Design review of a nanobody against an HTH deoR-type domain-containing protein

A single tryptophan stood out among the arginines of the mostly helical site on the target, an HTH deoR-type domain-containing protein. All structures and binding effects described here were computed, and none was measured.

Target sequence: MNENTPDAPTSAIERRDQLLQAMRQDGGAWDWVRARASYVVEPDPRTVRRDLEQLRKSGAIYRDRETGKYQAG

Starting nanobody: EVQLVESGGGVVQPGGSLRLSCAASGFTFSSYDMSWVRQAPGKGPEWVSWIEYNGAYTFYADSVKGRFTISRDNSKNTLYLQMNSLRPEDTALYYCARDDYSDDDDDFDYSSQGTLVTVSS

Folding the sequences together gives this model.
Amino acid sequence: MNENTPDAPTSAIERRDQLLQAMRQDGGAWDWVRARASYVVEPDPRTVRRDLEQLRKSGAIYRDRETGKYQAG
Amino acid sequence: EVQLVESGGGVVQPGGSLRLSCAASGFTFSSYDMSWVRQAPGKGPEWVSWIEYNGAYTFYADSVKGRFTISRDNSKNTLYLQMNSLRPEDTALYYCARDDYSDDDDDFDYSSQGTLVTVSS
């Protein structure tokens, strides 16, 4: 059993937490294309954009108004 | 006041083509991602295609990939769906919808009433 590879998420909350942890671990600026590539199971673009917006609304990440990209803390 | 008005539906033989249009008004069209959705008789809605607000990216359901092309003309506030190589299973009510990511559900915030596409031999 590979304990270093996250399982596919079973809920939107778990999916968003996995995205947030990827952003915290890798750092830098994230557009929706980069975010989509980080998912265990790559969803459609609508889901990715919604996940990023929900994380931003919760205060977990912020969006740079000049670039439109997201960053963790 | 947001309005989405689609056109271009009709009856076509298998293998044929149709082009759907969706005219938008009442909002800044160029700021919104847009989708096409279809609903076959007796079935739930099926997302068909999506295009980013500036047209830079498009995405398609596997069932239509290679046959359908989504496009937009932001200067005309119009969304398009070119449908080629039509099959009987493409028969459905087609409508355009505005994507809104602020809600935590998959529903669109506005959609058109729909135009019927019938593919019949």
């Amino acid at each position: 059993m590979n304990e270093n590879t996250p399982d596919a998420p079973t809920s939107a909350i778990e999916r968003r937490d996995q995205l947030l942890q990827a952003m915290r671990q890798d750092g830098g600026a994230w557009d929706w294309v980069r975010a989509r590539a980080s998912y265990v199971v790559e969803p459609d673009p609508r889901t990715v954009r919604r996940d990023l917006e929900q994380l931003r609304k919760s205060g977990a990440i912020y969006r740079d108004r000049e670039t439109g990209k997201y960053q963790a803390g | 006041e947001v309005q989405l008005v689609e056109s271009g539906g009709g009856v076509v033989q298998p293998g044929g083509s149709l082009r759907l249009s969706c005219a938008a008004s009442g909002f800044t069209f160029s700021s919104y991602d847009m989708s096409w959705v279809r609903q076959a008789p007796g079935k739930g809605p099926e997302w068909v295609s999506w295009i980013e607000y500036n047209g830079a990216y498009t995405f398609y359901a596997d069932s239509v990939k290679g046959r359908f092309t989504i496009s937009r003309d932001n200067s005309k506030n119009t969304l398009y769906l070119q449908m080629n190589s039509l099959r009987p299973e493409d028969t459905a009510l087609y409508y355009c919808a505005r994507d809104d990511y602020s809600d935590d559900d998959d529903d669109f915030d506005y959609s058109s009433q729909g135009t019927l596409v019938t593919v019949s031999s």

Residues are numbered sequentially along each chain, without an antibody numbering scheme. Every edit was made to the binder, starting from the best design so far, called the baseline.

The first design carried S102T and was predicted to bind about as well as the start. Binder Ser102, in the third hypervariable loop (CDR3), made backbone hydrogen bonds with target Gln54 and Lys57. Threonine kept these and added no contact with its extra methyl group. The edit was not retained.

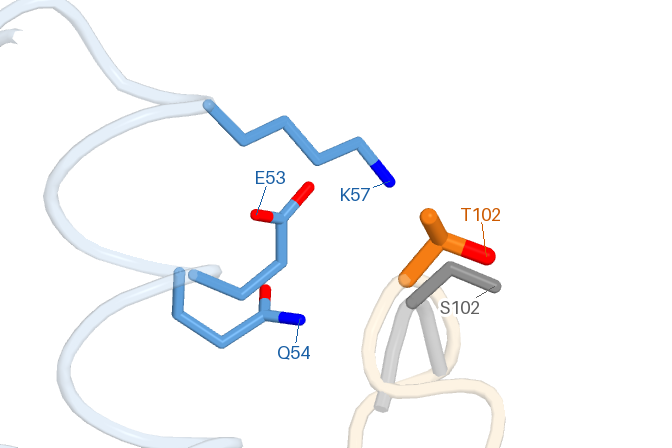
S102T with target Glu53, Gln54 and Lys57, with the old side chain in gray, the new one in orange and target residues in blue. Here and below, any dashes link polar atoms that lie close in one sampled model; the text goes by what most predictions agree on, which may be fewer bonds.

With F59D/D99L in place, the modelled binder plausibly bound worse. Binder Phe59 had rested against target Arg36 and Pro45, while binder Asp99 had formed a salt bridge with target Arg46. The variant could not be placed reliably. Losing either the aromatic surface or the charge pair could have been responsible, and the baseline stood.

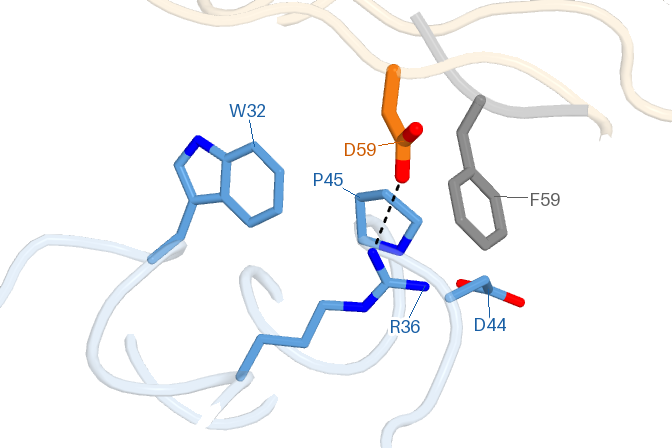
F59D with target Trp32, Arg36, Asp44 and Pro45.

There was reason to expect that Y101D weakened binding. Binder Tyr101 had lain against target Arg46, Arg49 and Arg50, with a backbone hydrogen bond to target Gln54. The aspartate variant had no dependable pose and was dropped. A negative charge was apparently no substitute for a broad ring against these long arginine side chains.

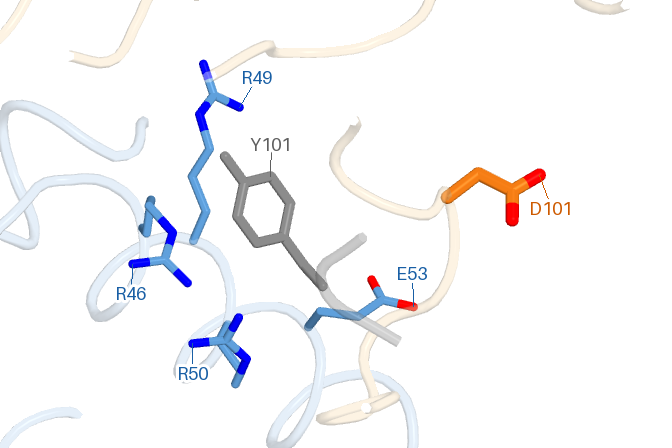
Y101D, laid onto the earlier design's pose, with target Arg46, Arg49, Arg50 and Glu53.

As I read the prediction, E52H/F108D was a loss for binding. Binder Glu52 had made a hydrogen bond to target Trp32 and a salt bridge to target Arg49, and binder Phe108 had leaned on target Arg46. The new arrangement was uncertain, so neither edit could be singled out. Both were set aside.

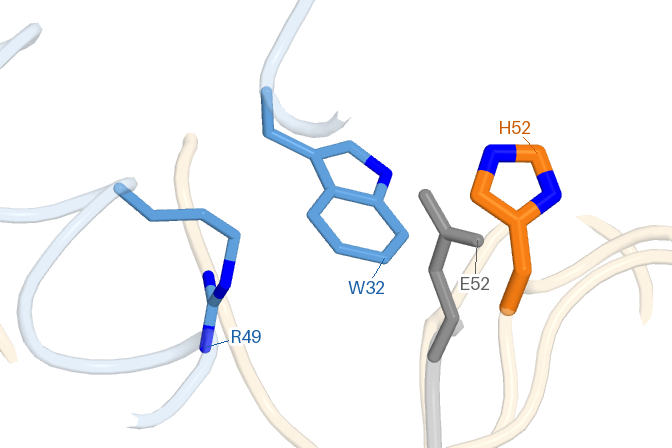
E52H with target Trp32 and Arg49.

In the next design, D107E kept predicted binding about steady. Binder Asp107 had no consistent contact, and the longer glutamate only grazed target Arg46 and Arg50, seemingly too lightly to matter. The baseline was unchanged.

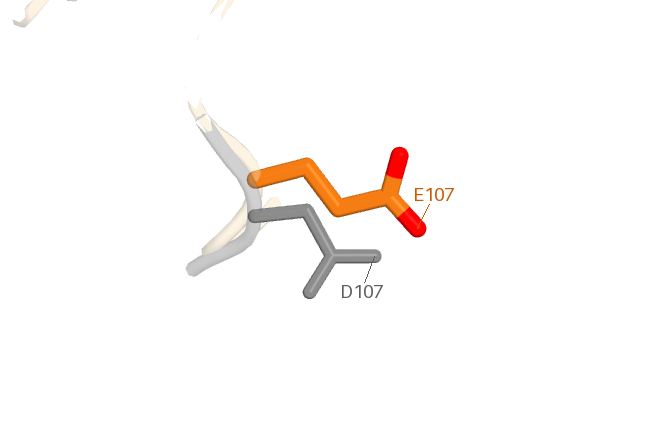
D107E, with no target residue close enough to be drawn.

The F108E substitution was roughly neutral for computed affinity. It removed the binder ring that had rested on target Arg46, and the glutamate could not be located with confidence. Attraction to the basic site may have offset the lost packing, but no contact confirmed this. Phenylalanine stayed in the baseline.

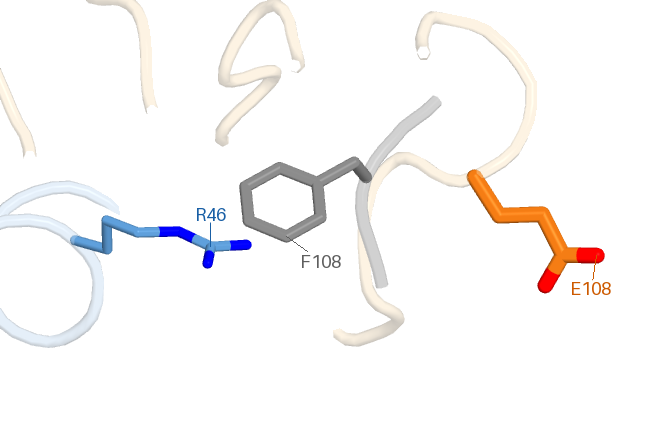
F108E with target Arg46.

When D103S was made, the binder was predicted to bind better. Serine kept the backbone hydrogen bond to target Arg50, so that contact needed no acid. Nearby, binder Asp99 gained a salt bridge to target Arg50 and lost its packing against target Arg46. Removing an unpaired charge from a run of aspartates may have eased repulsion within the loop. This design became the baseline.

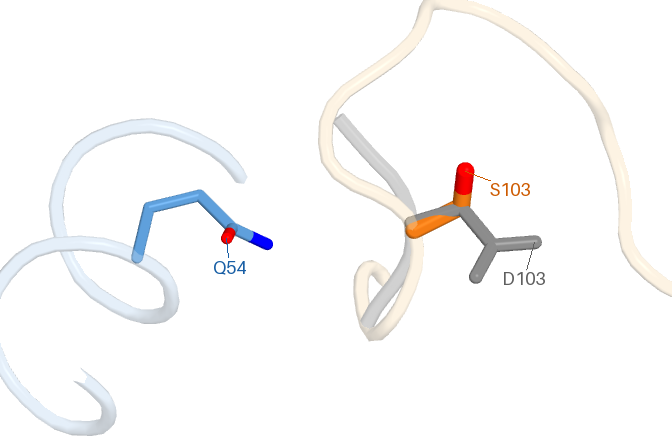
D103S with target Gln54.

With D106L/F108I added, binding was plausibly worse, going by the prediction. Binder Asp106 had formed salt bridges with target Arg46 and Arg50 and a backbone hydrogen bond with the former, which binder Phe108 also touched. Aliphatic side chains could supply neither charge nor a flat ring, but the variant gave no trustworthy pose to show which mattered. The pair was discarded.

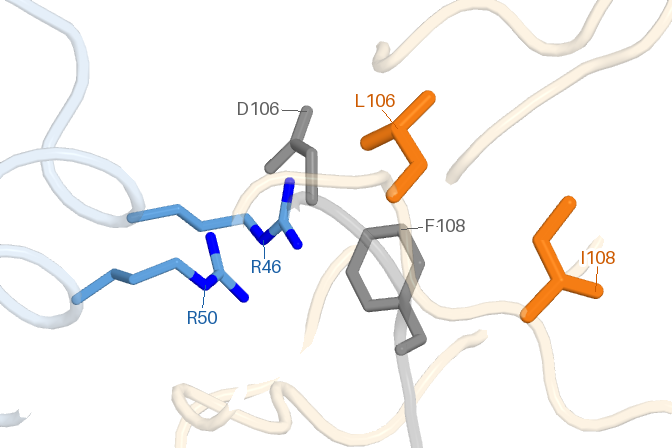
D106L/F108I, laid onto the earlier design's pose, with target Arg46 and Arg50.

There was reason to expect that D99E/D107E strengthened binding. Binder Asp99 had paired with target Arg46 and Arg50, whereas glutamate paired with Arg46 alone and also packed against it. Binder position 107 remained marginal, now brushing only target Arg50. Elsewhere, binder Trp47 met target Arg46, and binder Asp100 gained a backbone hydrogen bond to target Arg50. In exchange, binder Trp50 left target Arg49, binder Phe59 left target Arg36, and binder Asp106 lost its backbone bond to target Arg46. The earlier neutral result for D107E hinted that the longer reach at position 99 mattered more, although D99E was never tried alone. Both edits entered the baseline.

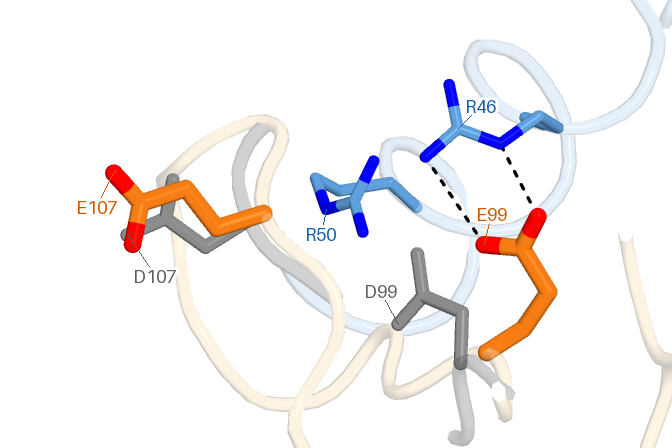
D99E/D107E with target Arg46 and Arg50.

The way I saw it, Y101S/S102R was a large loss for predicted binding. Binder Tyr101 by then covered target Glu53 as well as Arg46, Arg49 and Arg50, and binder Ser102 still made its backbone bonds to target Gln54 and Lys57. No reliable pose emerged. Loss of the ring was a likely cause, consistent with Y101D, though a new arginine near target Lys57 could also have hurt. The baseline held.

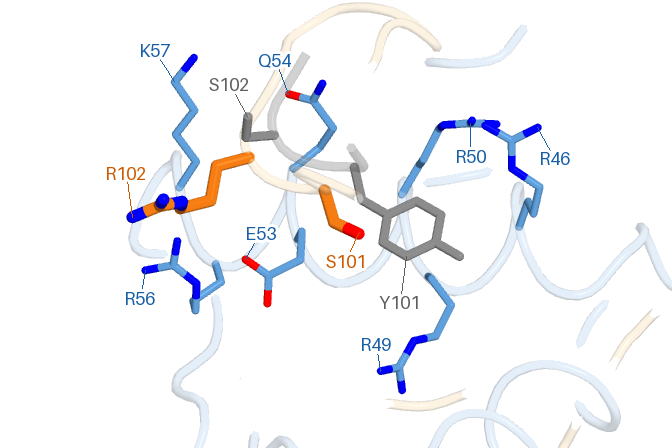
Y101S/S102R with target Arg46, Arg49, Arg50, Glu53, Gln54, Arg56 and Lys57.

Next, E52V/S102T raised predicted binding. Binder Glu52 gave up its hydrogen bond to target Trp32 and its packing and salt bridge with target Arg49, and valine settled against the tryptophan instead. Binder Thr102 kept the backbone bonds and now also pressed on target Glu53. A compact nonpolar group may have suited the indole ring, especially as binder Asp33 still paired with target Arg49. However, S102T made a contact here that it had lacked alone, so the credit could not be divided. Both edits were carried forward.

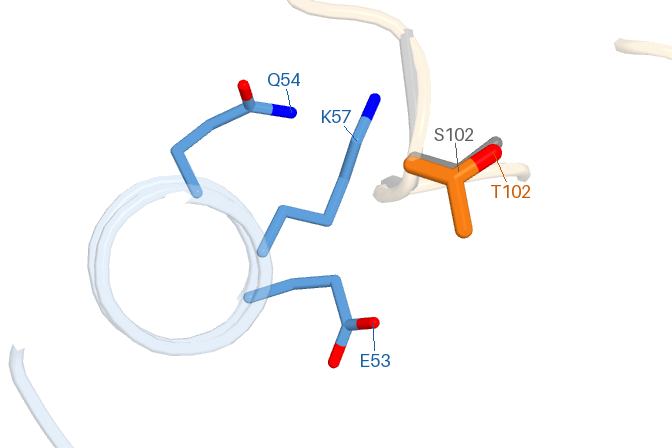
S102T with target Glu53, Gln54 and Lys57.

The D106R substitution enhanced computed affinity. Binder Asp106 had held salt bridges to target Arg46 and Arg50, while the arginine merely skimmed Arg50. Binder Glu107 gained a salt bridge to target Arg46, but binder Asp105 lost its backbone bond to target Arg50 and binder Phe108 came away from target Arg46. These contacts did not readily explain the gain. A positive charge may have helped the acidic loop settle differently. This design became the baseline.

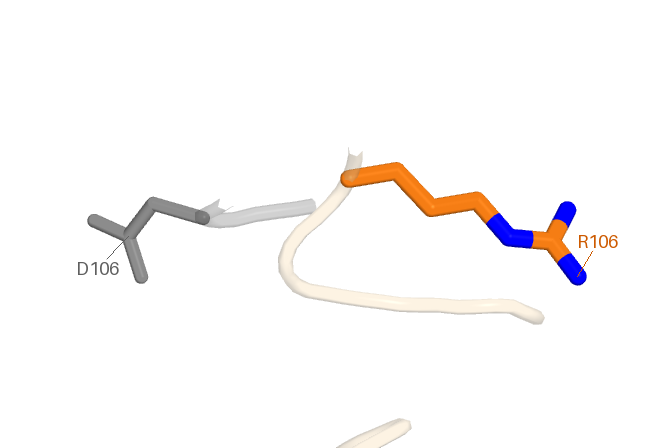
D106R, with the old binder laid onto the new pose and no target residue close enough to be drawn.

Once D100P/R106G was made, the binder was expected to bind far worse. Binder Asp100 had made a backbone hydrogen bond to target Arg50, which binder Arg106 touched only lightly. The variant's placement was unresolved. Proline restricts a backbone and glycine loosens it, so either could have disturbed the shape of CDR3. Neither was kept.

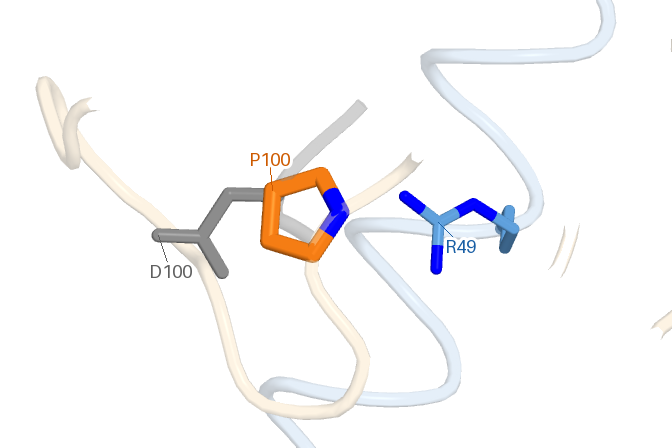
D100P with target Arg49.

With D33G/T102V in place, the modelled binder plausibly bound far worse. Glycine removed the salt bridge from binder Asp33 to target Arg49. Valine kept the shape of binder Thr102, which had contacted target Glu53, Gln54 and Lys57, but lacked its hydroxyl. Leaving target Arg49 without an acidic partner seemed the likelier cause, although there was no credible pose or single edit to confirm it. The baseline remained.

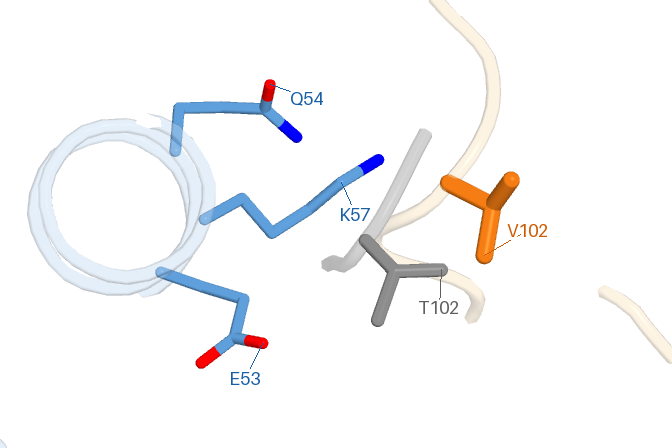
T102V, laid onto the earlier design's pose, with target Glu53, Gln54 and Lys57.

There was reason to expect that S35R/S103Y made binding much weaker. Binder Ser35 had sat just within reach of target Arg46, and binder Ser103 had made a backbone bond to target Arg50. Neither replacement could be positioned with confidence. Both added bulk, and the first put a positive charge near a target arginine, so crowding or repulsion may have been at work. The edits were not adopted.

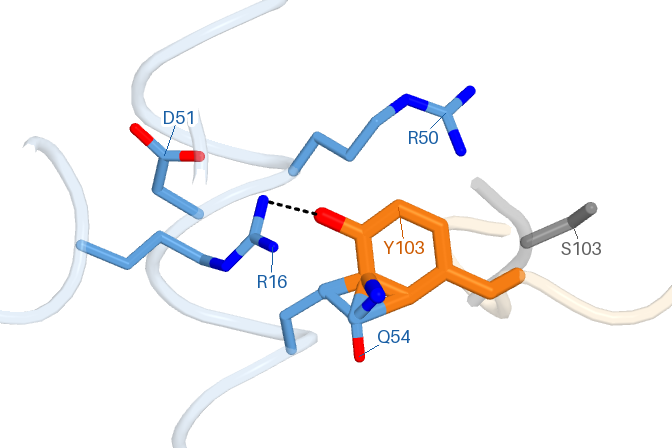
S103Y with target Arg16, Arg50, Asp51 and Gln54.

On my reading, F59M was a loss for predicted binding. Methionine lay against target Asp44 and Pro45, just as binder Phe59 had. Binder Tyr101 gained a backbone bond to target Arg50, but binder Trp47, Trp50 and Thr102 lost their packing against target Arg46, Trp32 and Glu53, respectively. The rigid ring may have seated the wider interface better than a flexible chain could. Phenylalanine was retained.

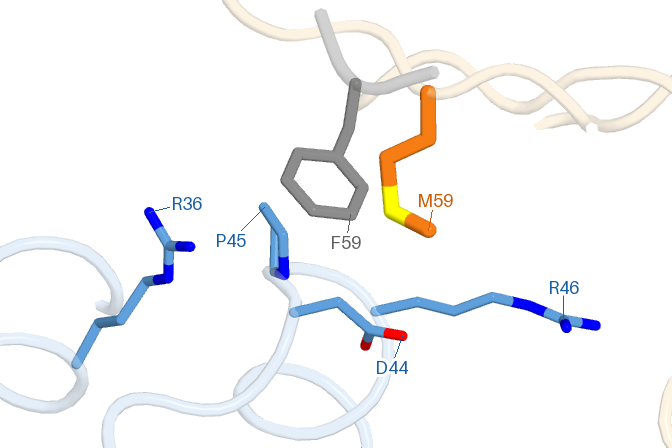
F59M with target Arg36, Asp44, Pro45 and Arg46.

The best design overall carried E52V/D99E/S102T/D103S/D106R/D107E. It was predicted to bind far better than the start, and its interface was modelled with confidence.

Final nanobody: EVQLVESGGGVVQPGGSLRLSCAASGFTFSSYDMSWVRQAPGKGPEWVSWIVYNGAYTFYADSVKGRFTISRDNSKNTLYLQMNSLRPEDTALYYCAREDYTSDDREFDYSSQGTLVTVSS

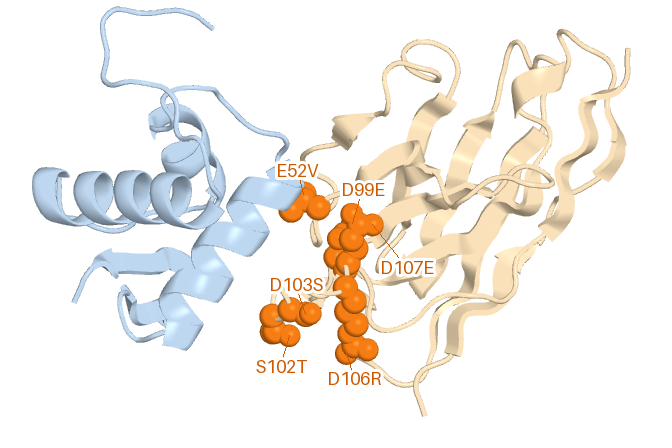
The whole final complex, with the target in pale blue, the binder in pale orange and side chains that differ from the start as orange spheres.

The predictions favored a binder that met this basic site with aromatic surfaces and well-placed acids. The clearest preferences were for rings at binder Tyr101, across target Arg46, Arg49, Arg50 and Glu53, and at binder Phe59, against target Asp44 and Pro45. Binder Trp50, Val52 and Tyr57 gave target Trp32 nonpolar neighbors, while binder Trp47 and Tyr53 lay against target Arg46 and Arg49, respectively. Salt bridges ran from binder Asp33 to target Arg49, from binder Glu99 and Glu107 to target Arg46, and from binder Asp104 to target Arg16. Several of these positions were never edited, so their roles rested on modelled contacts alone.

The predictions also favored preserving the backbone hydrogen bonds of binder residues 100 to 103, with threonine or serine at 102 and serine at 103. More negative charge was not automatically useful, since binder positions 103 and 106 did better as serine and arginine than as aspartate. The edits to avoid were those that removed the rings at binder positions 59 and 101. On the weaker evidence of paired edits, the predictions also went against removing the acids at binder positions 33 and 99, adding bulk at 35 and 103, and putting proline at 100 with glycine at 106.